Scientist: Which surface does this nanobody cover on its target, D-beta-hydroxybutyrate dehydrogenase from Planctomycetia?

The target sequence is: MLLQKTALITGAASGIGAEIAKTLYNDGCHIVIADLNEPEFLAELSNSSQKISYIPTDLSDQTDCQALVDRAIQEFGAVDILVNNAGFQHISSVEDFPESVWEKMMQVMLTAPFLLTKHVFPGMKRKQWGRIINMGSIHSHVASLNKAGYTAAKHGLVGLTKSIALEGGPYQITANVVCPAYVRTPLVEKQIESQAEALGISSEEVESQVFLKASATGKIIEPVEVAEIVRYLCSDLAKSVTGACWTIDGGWTAQ

The starting nanobody is: EVQLVESGGGLVQAGGSLRLSCAASGFTLEDYENDWYRQAPGKQRVVVASIFRGRYLDYSNSVKGRFTISRDNAKNTVYLQMNSLKPEDTAVYYCAAINDPDVSYYYIKYWGQGTQVTVSS

Backbone model:
């Protein structure tokens, strides 16, 4: 139970971030959603004893990163849990990869997690409690062709998390990476449907033949599975889990 | 059938404006990265503007401040508003859509057939 903790979650208007937000909210947290997009699910949540706020945030803008934490502290008094989930992909060969896109990917997926950590850390130290969750990927461990920017940022998060974990340990602050493979988000569902039509096969065949080739379990991951790992890592029972990479990938990277 | 169809090209005087459209059928543009590329005579095709998933935008240095990429999700159409056109903007313009799940080994990229833009002095 995370009663009355305040969680700041980036990229939480949809997908994995939204499920994490809902899971922590249902576990007693106040929620701050940082996203370029307004979440549609705010109307679904009804609870007079907890707050959920949306702060429009461009994580590629370093000024926005500081302003986000300042506003969260002003509204809620603290940020106890930071979940860095915002990100995007760009496919390109190394030699054709636009430098401006590279820089924006690093800013959103690596620099912003650093900046947000920098700004929440003093408060966590004063309270002698904190949880930092950086959303990685199987691309925190392995690579794929034409994904250099994403892979670099996701590997970089592992190193950053280890440093934060060592500095936070004396203050009961833990920092961990969660590394999923494919998760059944609305975006992934639409991609499965689109490919099923394009290939003339069933959605189940698209899942197995296209999305799950390297999966030993042969099943796409449900968002709640990822969110429950995050909830566990935020609990007091996870106080000794720090600096870790938690892979949930159906066995993809075991081979 | 999956298609991207560009329109709106033509001949325009330097300093003028054009709006290119790229209509998609057979898939939803919002689920894809949407790009505009151009290919000048004798040169390689290069990206000039992009909308990434999450609505982050990017522009090449040669077009920043003059070109604006946008998307109308209801019409499943991406646009390129080109202002203050210069003779060096003369090229065939292509739209592209890239379906890339965050963790996949694999992706799909679709191209349009292109639309000619000619900027006269």
């Amino acid at each position: 139970m995370l009663l009355q903790k305040t969680a700041l979650i980036t990229g939480a208007a949809s997908g994995i971030g939204a499920e994490i937000a809902k899971t922590l909210y249902n576990d007693g947290c106040h929620i701050v959603i940082a996203d370029l997009n307004e979440p549609e699910f705010l109307a679904e949540l009804s609870n007079s004893s907890q707050k959920i706020s949306y702060i429009p945030t461009d994580l590629s803008d370093q000024t926005d990163c500081q302003a986000l934490v300042d506003r969260a502290i002003q509204e809620f008094g603290a940020v106890d849990i930071l979940v860095n989930n915002a990100g995007f992909q760009h496919i390109s060969s190394v030699e054709d990869f636009p430098e401006s896109v590279w820089e924006k990917m690093m800013q959103v997926m690596l620099t912003a997690p650093f900046l947000l950590t920098k700004h929440v850390f003093p408060g966590m130290k004063r309270k002698q409690w904190g949880r930092i969750i950086n959303m990685g990927s199987i691309h925190s461990h392995v690579a794929s062709l034409n994904k250099a920017g994403y892979t670099a940022a996701k590997h970089g998060l592992v190193g950053l998390t280890k440093s934060i974990a060592l500095e936070g340990g004396p203050y009961q602050i833990t920092a961990n990476v969660v590394c999923p493979a494919y998760v059944r988000t609305p975006l992934v569902e639409k991609q499965i449907e689109s490919q099923a039509e394009a290939l003339g096969i069933s959605s189940e065949e698209v899942e197995s033949q296209v999305f799950l080739k390297a999966s030993a379990t042969g099943k796409i991951i449900e968002p709640v599975e990822v969110a429950e790992i995050v909830r566990y890592l935020c609990s007091d029972l996870a106080k000794s889990v720090t600096g870790a990479c938690w892979t949930i990938d159906g066995g993809w990277t075991a081979q | 059938e999956v298609q991207l169809v560009e329109s709106g090209g033509g001949l325009v005087q330097a300093g003028g404006s054009l709006r290119l459209s790229c209509a998609a059928s057979g898939f939803t543009l919002e689920d894809y990265e949407n790009d505009w590329y151009r290919q000048a005579p004798g040169k390689q095709r290069v990206v000039v503007a992009s909308i990434f998933r999450g609505r982050y935008l990017d522009y090449s240095n040669s077009v920043k401040g003059r070109f604006t990429i946008s998307r109308d999700n209801a019409k499943n159409t991406v646009y390129l508003q080109m202002n203050s056109l210069k003779p060096e903007d003369t090229a065939v313009y292509y739209c592209a859509a890239i379906n890339d799940p965050d963790v996949s080994y694999y992706y799909i990229k679709y191209w349009g057939q292109g639309t000619q833009v000619t900027v006269s002095s």

Colleague: It covers a patch of helices and loops. The binder's CDR2 lies against target Phe88, His90 and Val101, its CDR3 reaches Lys147, Tyr182 and Gln191, and its CDR1 meets His90, Lys190 and Ser194. Every structure and binding outcome here is computed, not measured. Numbering runs sequentially along each chain, with no antibody scheme.

Scientist: Each step is compared with the baseline, the best design so far. What does F52M do to the interaction?

Colleague: It is predicted to loosen it. Binder Phe52 in CDR2 rests against target Phe88, His90 and Val101, and with methionine there is no reliable bound arrangement. A flexible chain may be a poor substitute for a flat ring here.

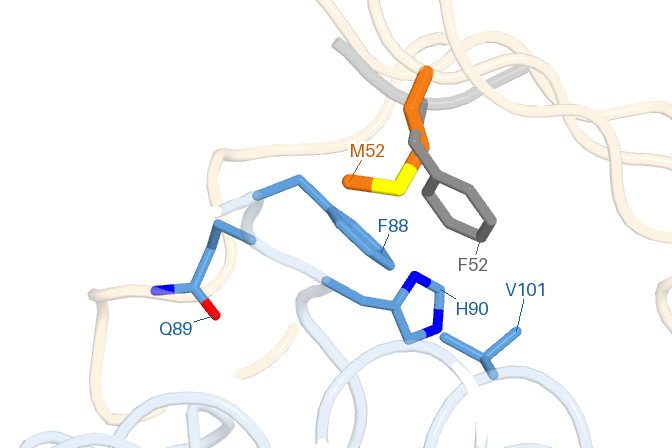
F52M laid onto the baseline pose, with the old side chain gray, the new one orange, and target Phe88, Gln89, His90 and Val101 blue. Each close-up shows one of several predicted models, with close polar atoms joined by dashes; the discussion ignores those that don't recur across predictions.

Scientist: Is Y59T a gain-of-affinity edit?

Colleague: No, predicted affinity falls. Binder Tyr59 in CDR2 only grazes target Ser100, yet the threonine variant cannot be placed with confidence. That light contact doesn't explain the loss.

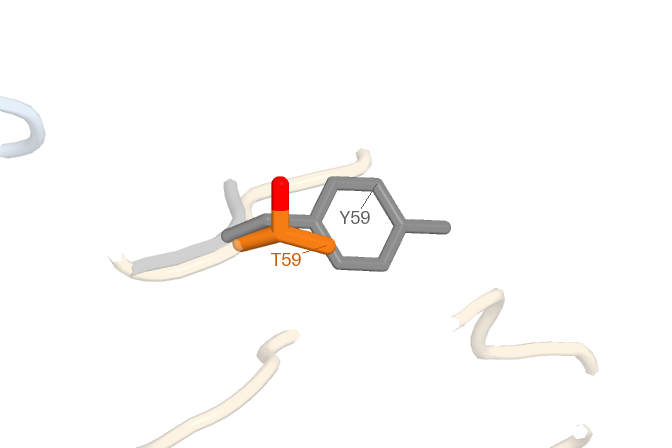
Y59T laid onto the baseline pose, with no target residue near enough to draw.

Scientist: Before I put D58Y on the order sheet, does it hurt binding?

Colleague: Yes, binding is expected to suffer. Binder Asp58 in CDR2 hydrogen-bonds to target Ser100 and sits against it and Val101. The variant's placement is uncertain, but a bulky ring probably fits badly where a short carboxylate serves.

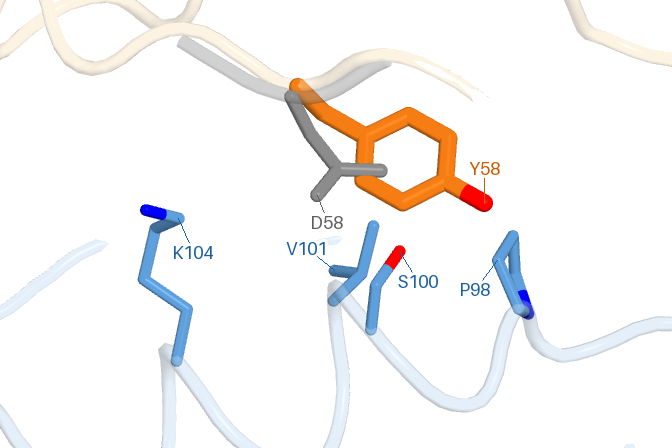
D58Y laid onto the baseline pose, beside target Pro98, Ser100, Val101 and Lys104.

Scientist: Does I98L leave binding intact?

Colleague: No, it impairs modelled binding. Binder Ile98 in CDR3 just brushes target Ile91, and the leucine variant has no dependable pose. Isoleucine's branching near the backbone might support the loop, though the contacts don't establish that.

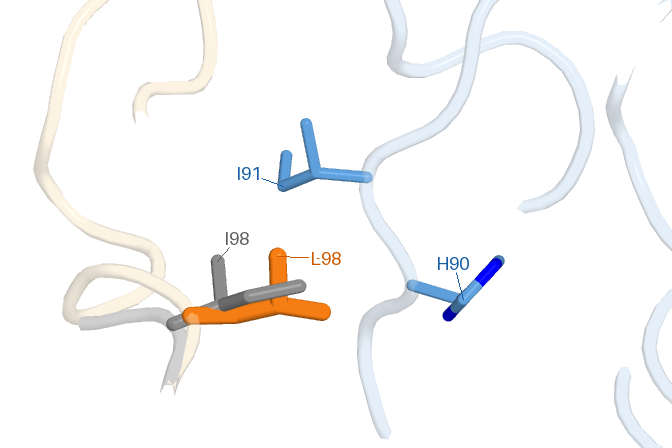
I98L laid onto the baseline pose, near target His90 and Ile91.

Scientist: Summarise the binding consequence of R55G.

Colleague: Enhanced binding is predicted, and this becomes the baseline. Binder Arg55 in CDR2 touches and hydrogen-bonds to target Asn37. Glycine only skims target Leu36, but the backbone of binder Gly54 now bonds to Asn37, and framework Val47 meets target Pro98. Binder Tyr56 loses contact with target Ser60 and Lys104, and binder Asp100 loses its bond to target Gln89. Glycine's flexibility may let the loop settle more comfortably.

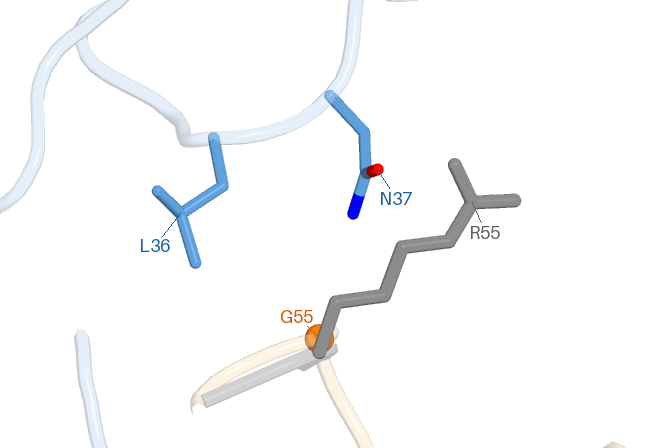
R55G beside target Leu36 and Asn37.

Scientist: Say what D100S does to the interaction.

Colleague: Nothing notable; the predicted interaction holds, and the baseline stays. At this CDR3 position, aspartate and serine both lean on target Ile91, so the charge seems dispensable in this setting. Binder Asp31 loses a contact with target Leu187 at no evident cost.

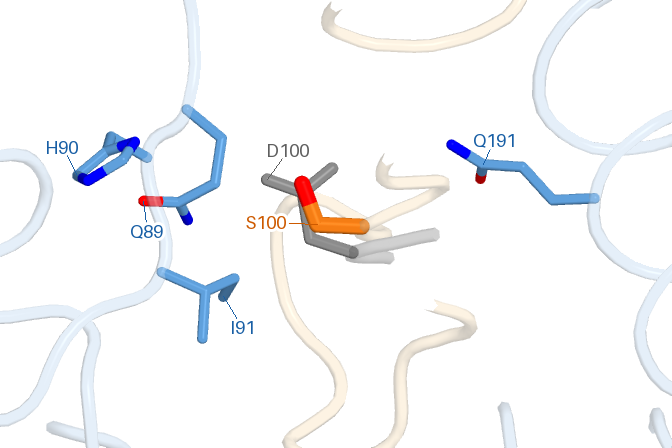
D100S among target Gln89, His90, Ile91 and Gln191.

Scientist: Does P101N raise affinity?

Colleague: Yes, computed affinity improves, and the edit is carried forward. Binder Pro101 in CDR3 lies against target Tyr182 and Phe211, with a backbone hydrogen bond to Lys147. Asparagine keeps that bond, gives up Phe211, and touches and hydrogen-bonds to target Tyr182 and Gln191. Binder Tyr106 also gains contact with target Gln195. An amide plausibly suits these polar neighbours better than proline's ring.

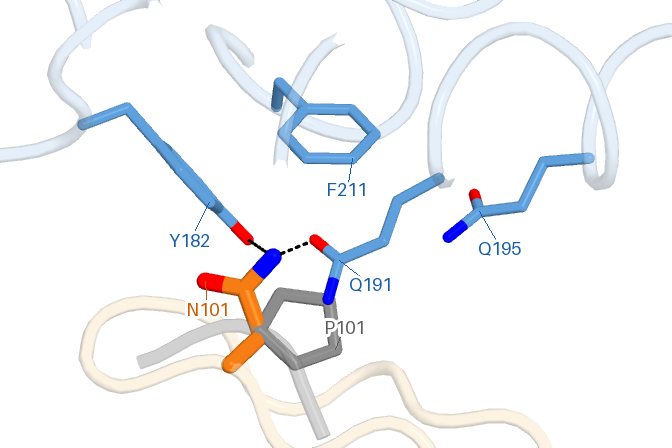
P101N with target Tyr182, Gln191, Gln195 and Phe211.

Scientist: If I order D100S on this new baseline, does it hurt binding?

Colleague: Yes, predicted binding suffers badly. Binder Asp100 now sits against target Gln89, with its backbone bonded to target Gln191, and the serine variant finds no convincing pose. With Asn101 next door, the loop may depend more on aspartate in this particular design.

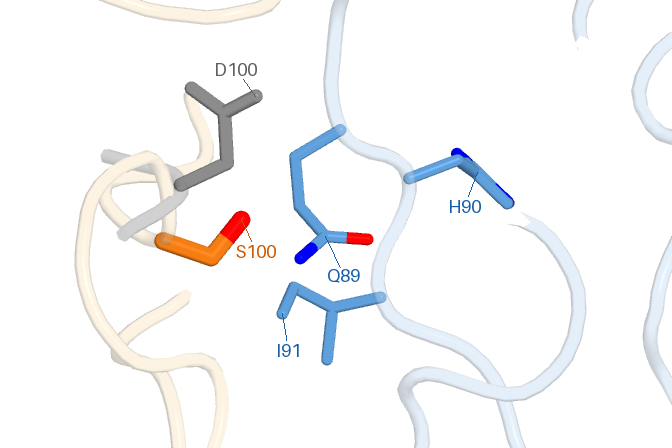
D100S laid onto the baseline pose, near target Gln89, His90 and Ile91.

Scientist: Is binding preserved with E33S?

Colleague: No, modelled binding is severely impaired. Binder Glu33 in CDR1 hydrogen-bonds to target His90, and with serine the bound arrangement becomes uncertain. Serine lacks the charge and is probably too short to reach the histidine.

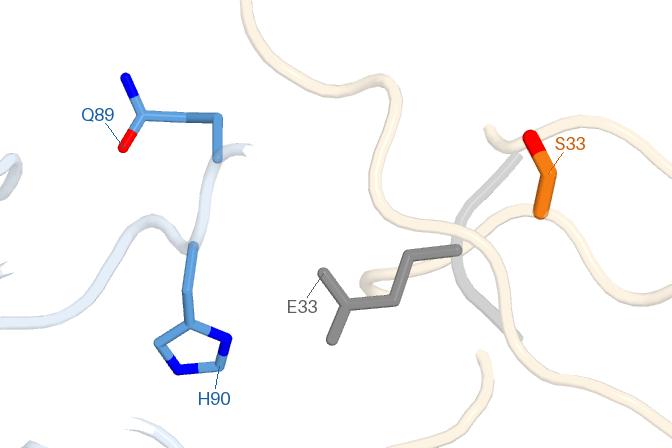
E33S beside target Gln89 and His90.

Scientist: Sum up what R53V means for binding.

Colleague: Stronger predicted binding, so valine joins the baseline. Both arginine and valine at this CDR2 position contact target Leu187, so the contacts alone don't explain the gain. A compact hydrophobic side chain may be a better partner for leucine than a long, charged one.

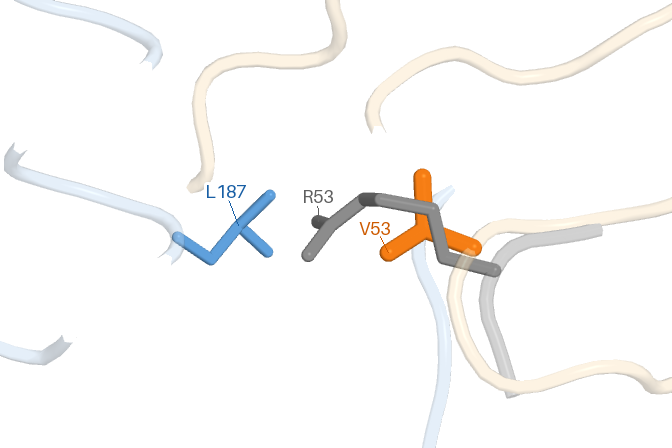
R53V next to target Leu187.

Scientist: With Val53 in the binder, what does D100S do to the interaction?

Colleague: The computed interaction is about the same, and aspartate stays. Binder Asp100 contacts target Gln89 and bonds through its backbone to Gln191, whereas serine only grazes Gln89 and Ile91. Binder Tyr105 picks up target Leu145, which may compensate. The cost of this edit evidently depends on the surrounding sequence.

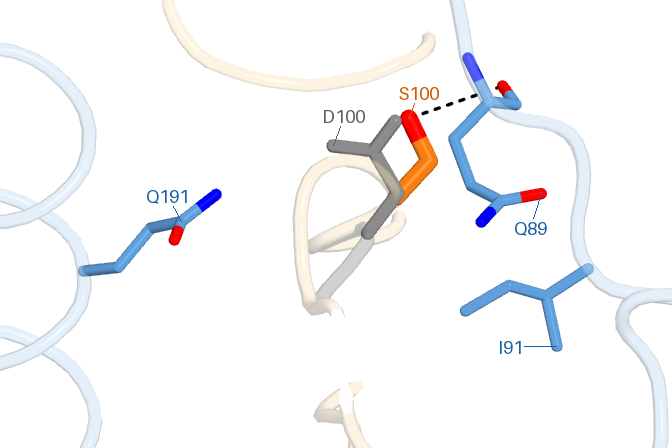
D100S with target Gln89, Ile91 and Gln191.

Scientist: Is N99D a gain-of-affinity edit?

Colleague: No, predicted affinity is essentially unchanged, and the edit isn't kept. Binder Asn99 in CDR3 touches and hydrogen-bonds to target Gln191, while aspartate bonds to Gln195 instead. It looks like an even trade between glutamines.

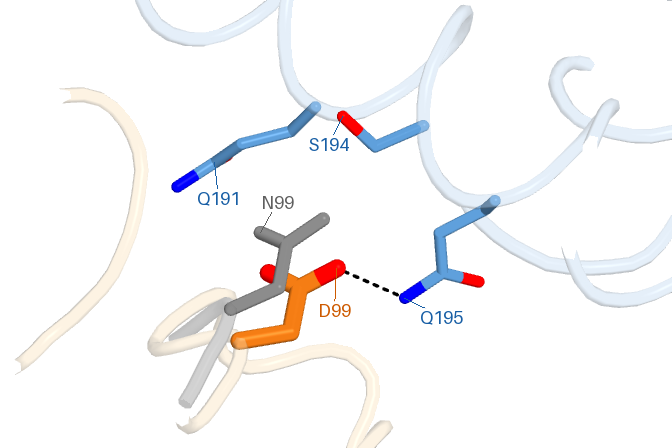
N99D near target Gln191, Ser194 and Gln195.

Scientist: Before Y106L goes on the order sheet, does it harm binding?

Colleague: No, it is expected to be about neutral, so the baseline stands. Binder Tyr106 in CDR3 rests on target Val210, whereas leucine rests on Leu199, and binder Asn101 gains contact with target Phe211. One hydrophobic contact seems to replace another.

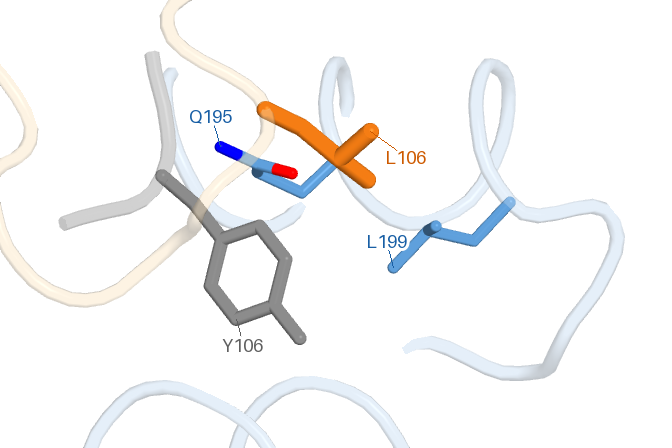
Y106L with the old binder laid onto the new pose, near target Gln195 and Leu199.

Scientist: Does F52V leave binding intact?

Colleague: No, predicted binding drops sharply. Where binder Phe52 spans target Phe88, His90 and Val101, valine yields no trustworthy pose. It is hydrophobic but presumably too small to cover that patch.

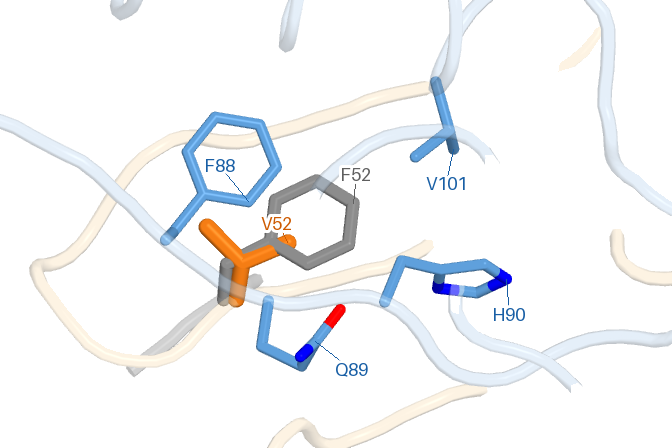
F52V with target Phe88, Gln89, His90 and Val101.

Scientist: Summarise the consequence of Y105D.

Colleague: Modelled binding is enhanced, and the edit enters the baseline. By this step, binder Tyr105 in CDR3 makes only glancing contact with target Lys213. Aspartate nestles against target Leu145 and hydrogen-bonds to its backbone, while binder Val103 gains a backbone bond to target Ser144. A short hydrogen-bond acceptor appears to suit this target loop.

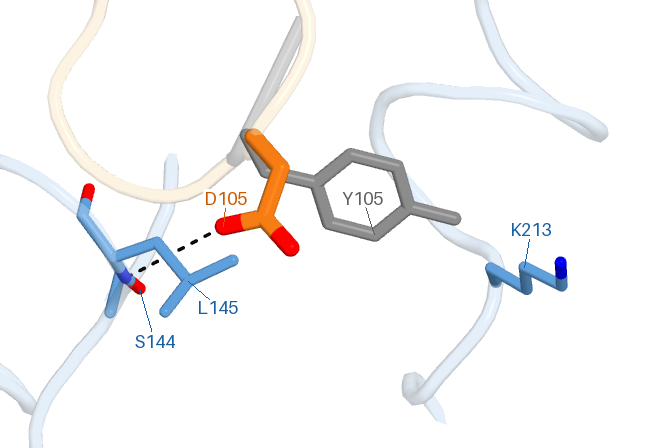
Y105D with target Ser144, Leu145 and Lys213.

Scientist: Say what F52L does to the interaction.

Colleague: It is predicted to loosen it greatly, so phenylalanine stays. Leucine still touches target Phe88 and Val101 but misses His90, and binder Val103 loses contact with target His139. Since methionine and valine also fare worse, the aromatic ring probably matters beyond its hydrophobicity.

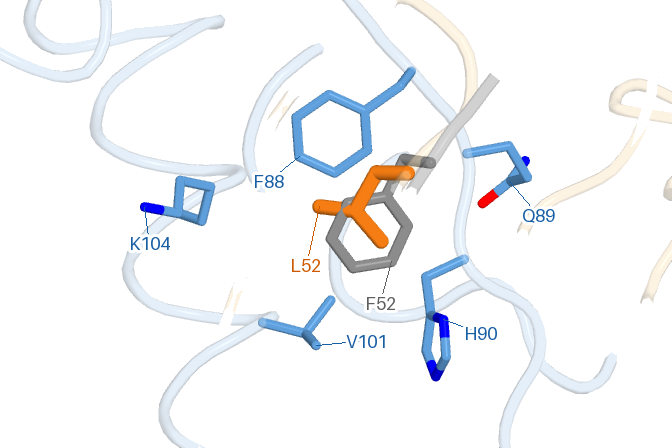
F52L among target Phe88, Gln89, His90, Val101 and Lys104.

Scientist: Which design is best overall?

Colleague: The one carrying R53V, R55G, P101N and Y105D. Its predicted binding is far better than the starting design's, and its interface is modelled with confidence.

Its sequence is: EVQLVESGGGLVQAGGSLRLSCAASGFTLEDYENDWYRQAPGKQRVVVASIFVGGYLDYSNSVKGRFTISRDNAKNTVYLQMNSLKPEDTAVYYCAAINDNDVSDYYIKYWGQGTQVTVSS

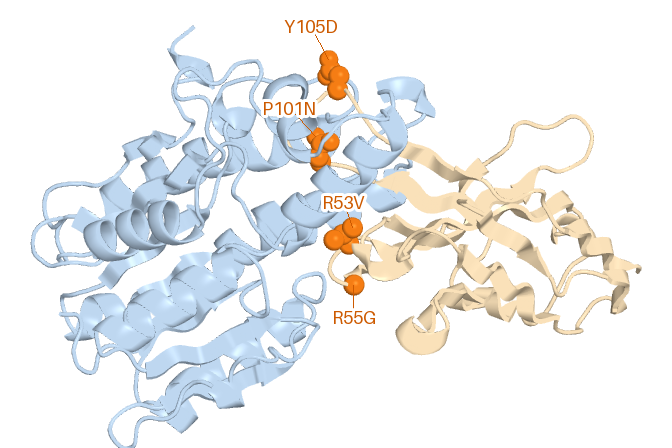
The whole final complex, with the target pale blue, the binder pale orange and the side chains that differ from the start as orange spheres.

Scientist: So what does this target want from a binder?

Colleague: The predictions favor an aromatic ring at binder position 52 against target Phe88, His90 and Val101. They also favor keeping two binder carboxylates, Glu33 for target His90 and Asp58 for target Ser100. Elsewhere in CDR2, they prefer compact valine at 53 beside target Leu187 and glycine at 55, rather than arginine at either. In CDR3, they favor short polar side chains, with Asn101 bonding to target Tyr182 and Asp105 to the backbone of target Leu145.

The binder tolerates aspartate at 99 and leucine at 106 with little predicted change. The predictions argue against aliphatic side chains at 52, tyrosine at 58 and serine at 33, and for keeping Tyr59 and Ile98 despite their light starting contacts. Binder Asp100 is also safer kept, because serine ranges from neutral to very damaging depending on the other edits present.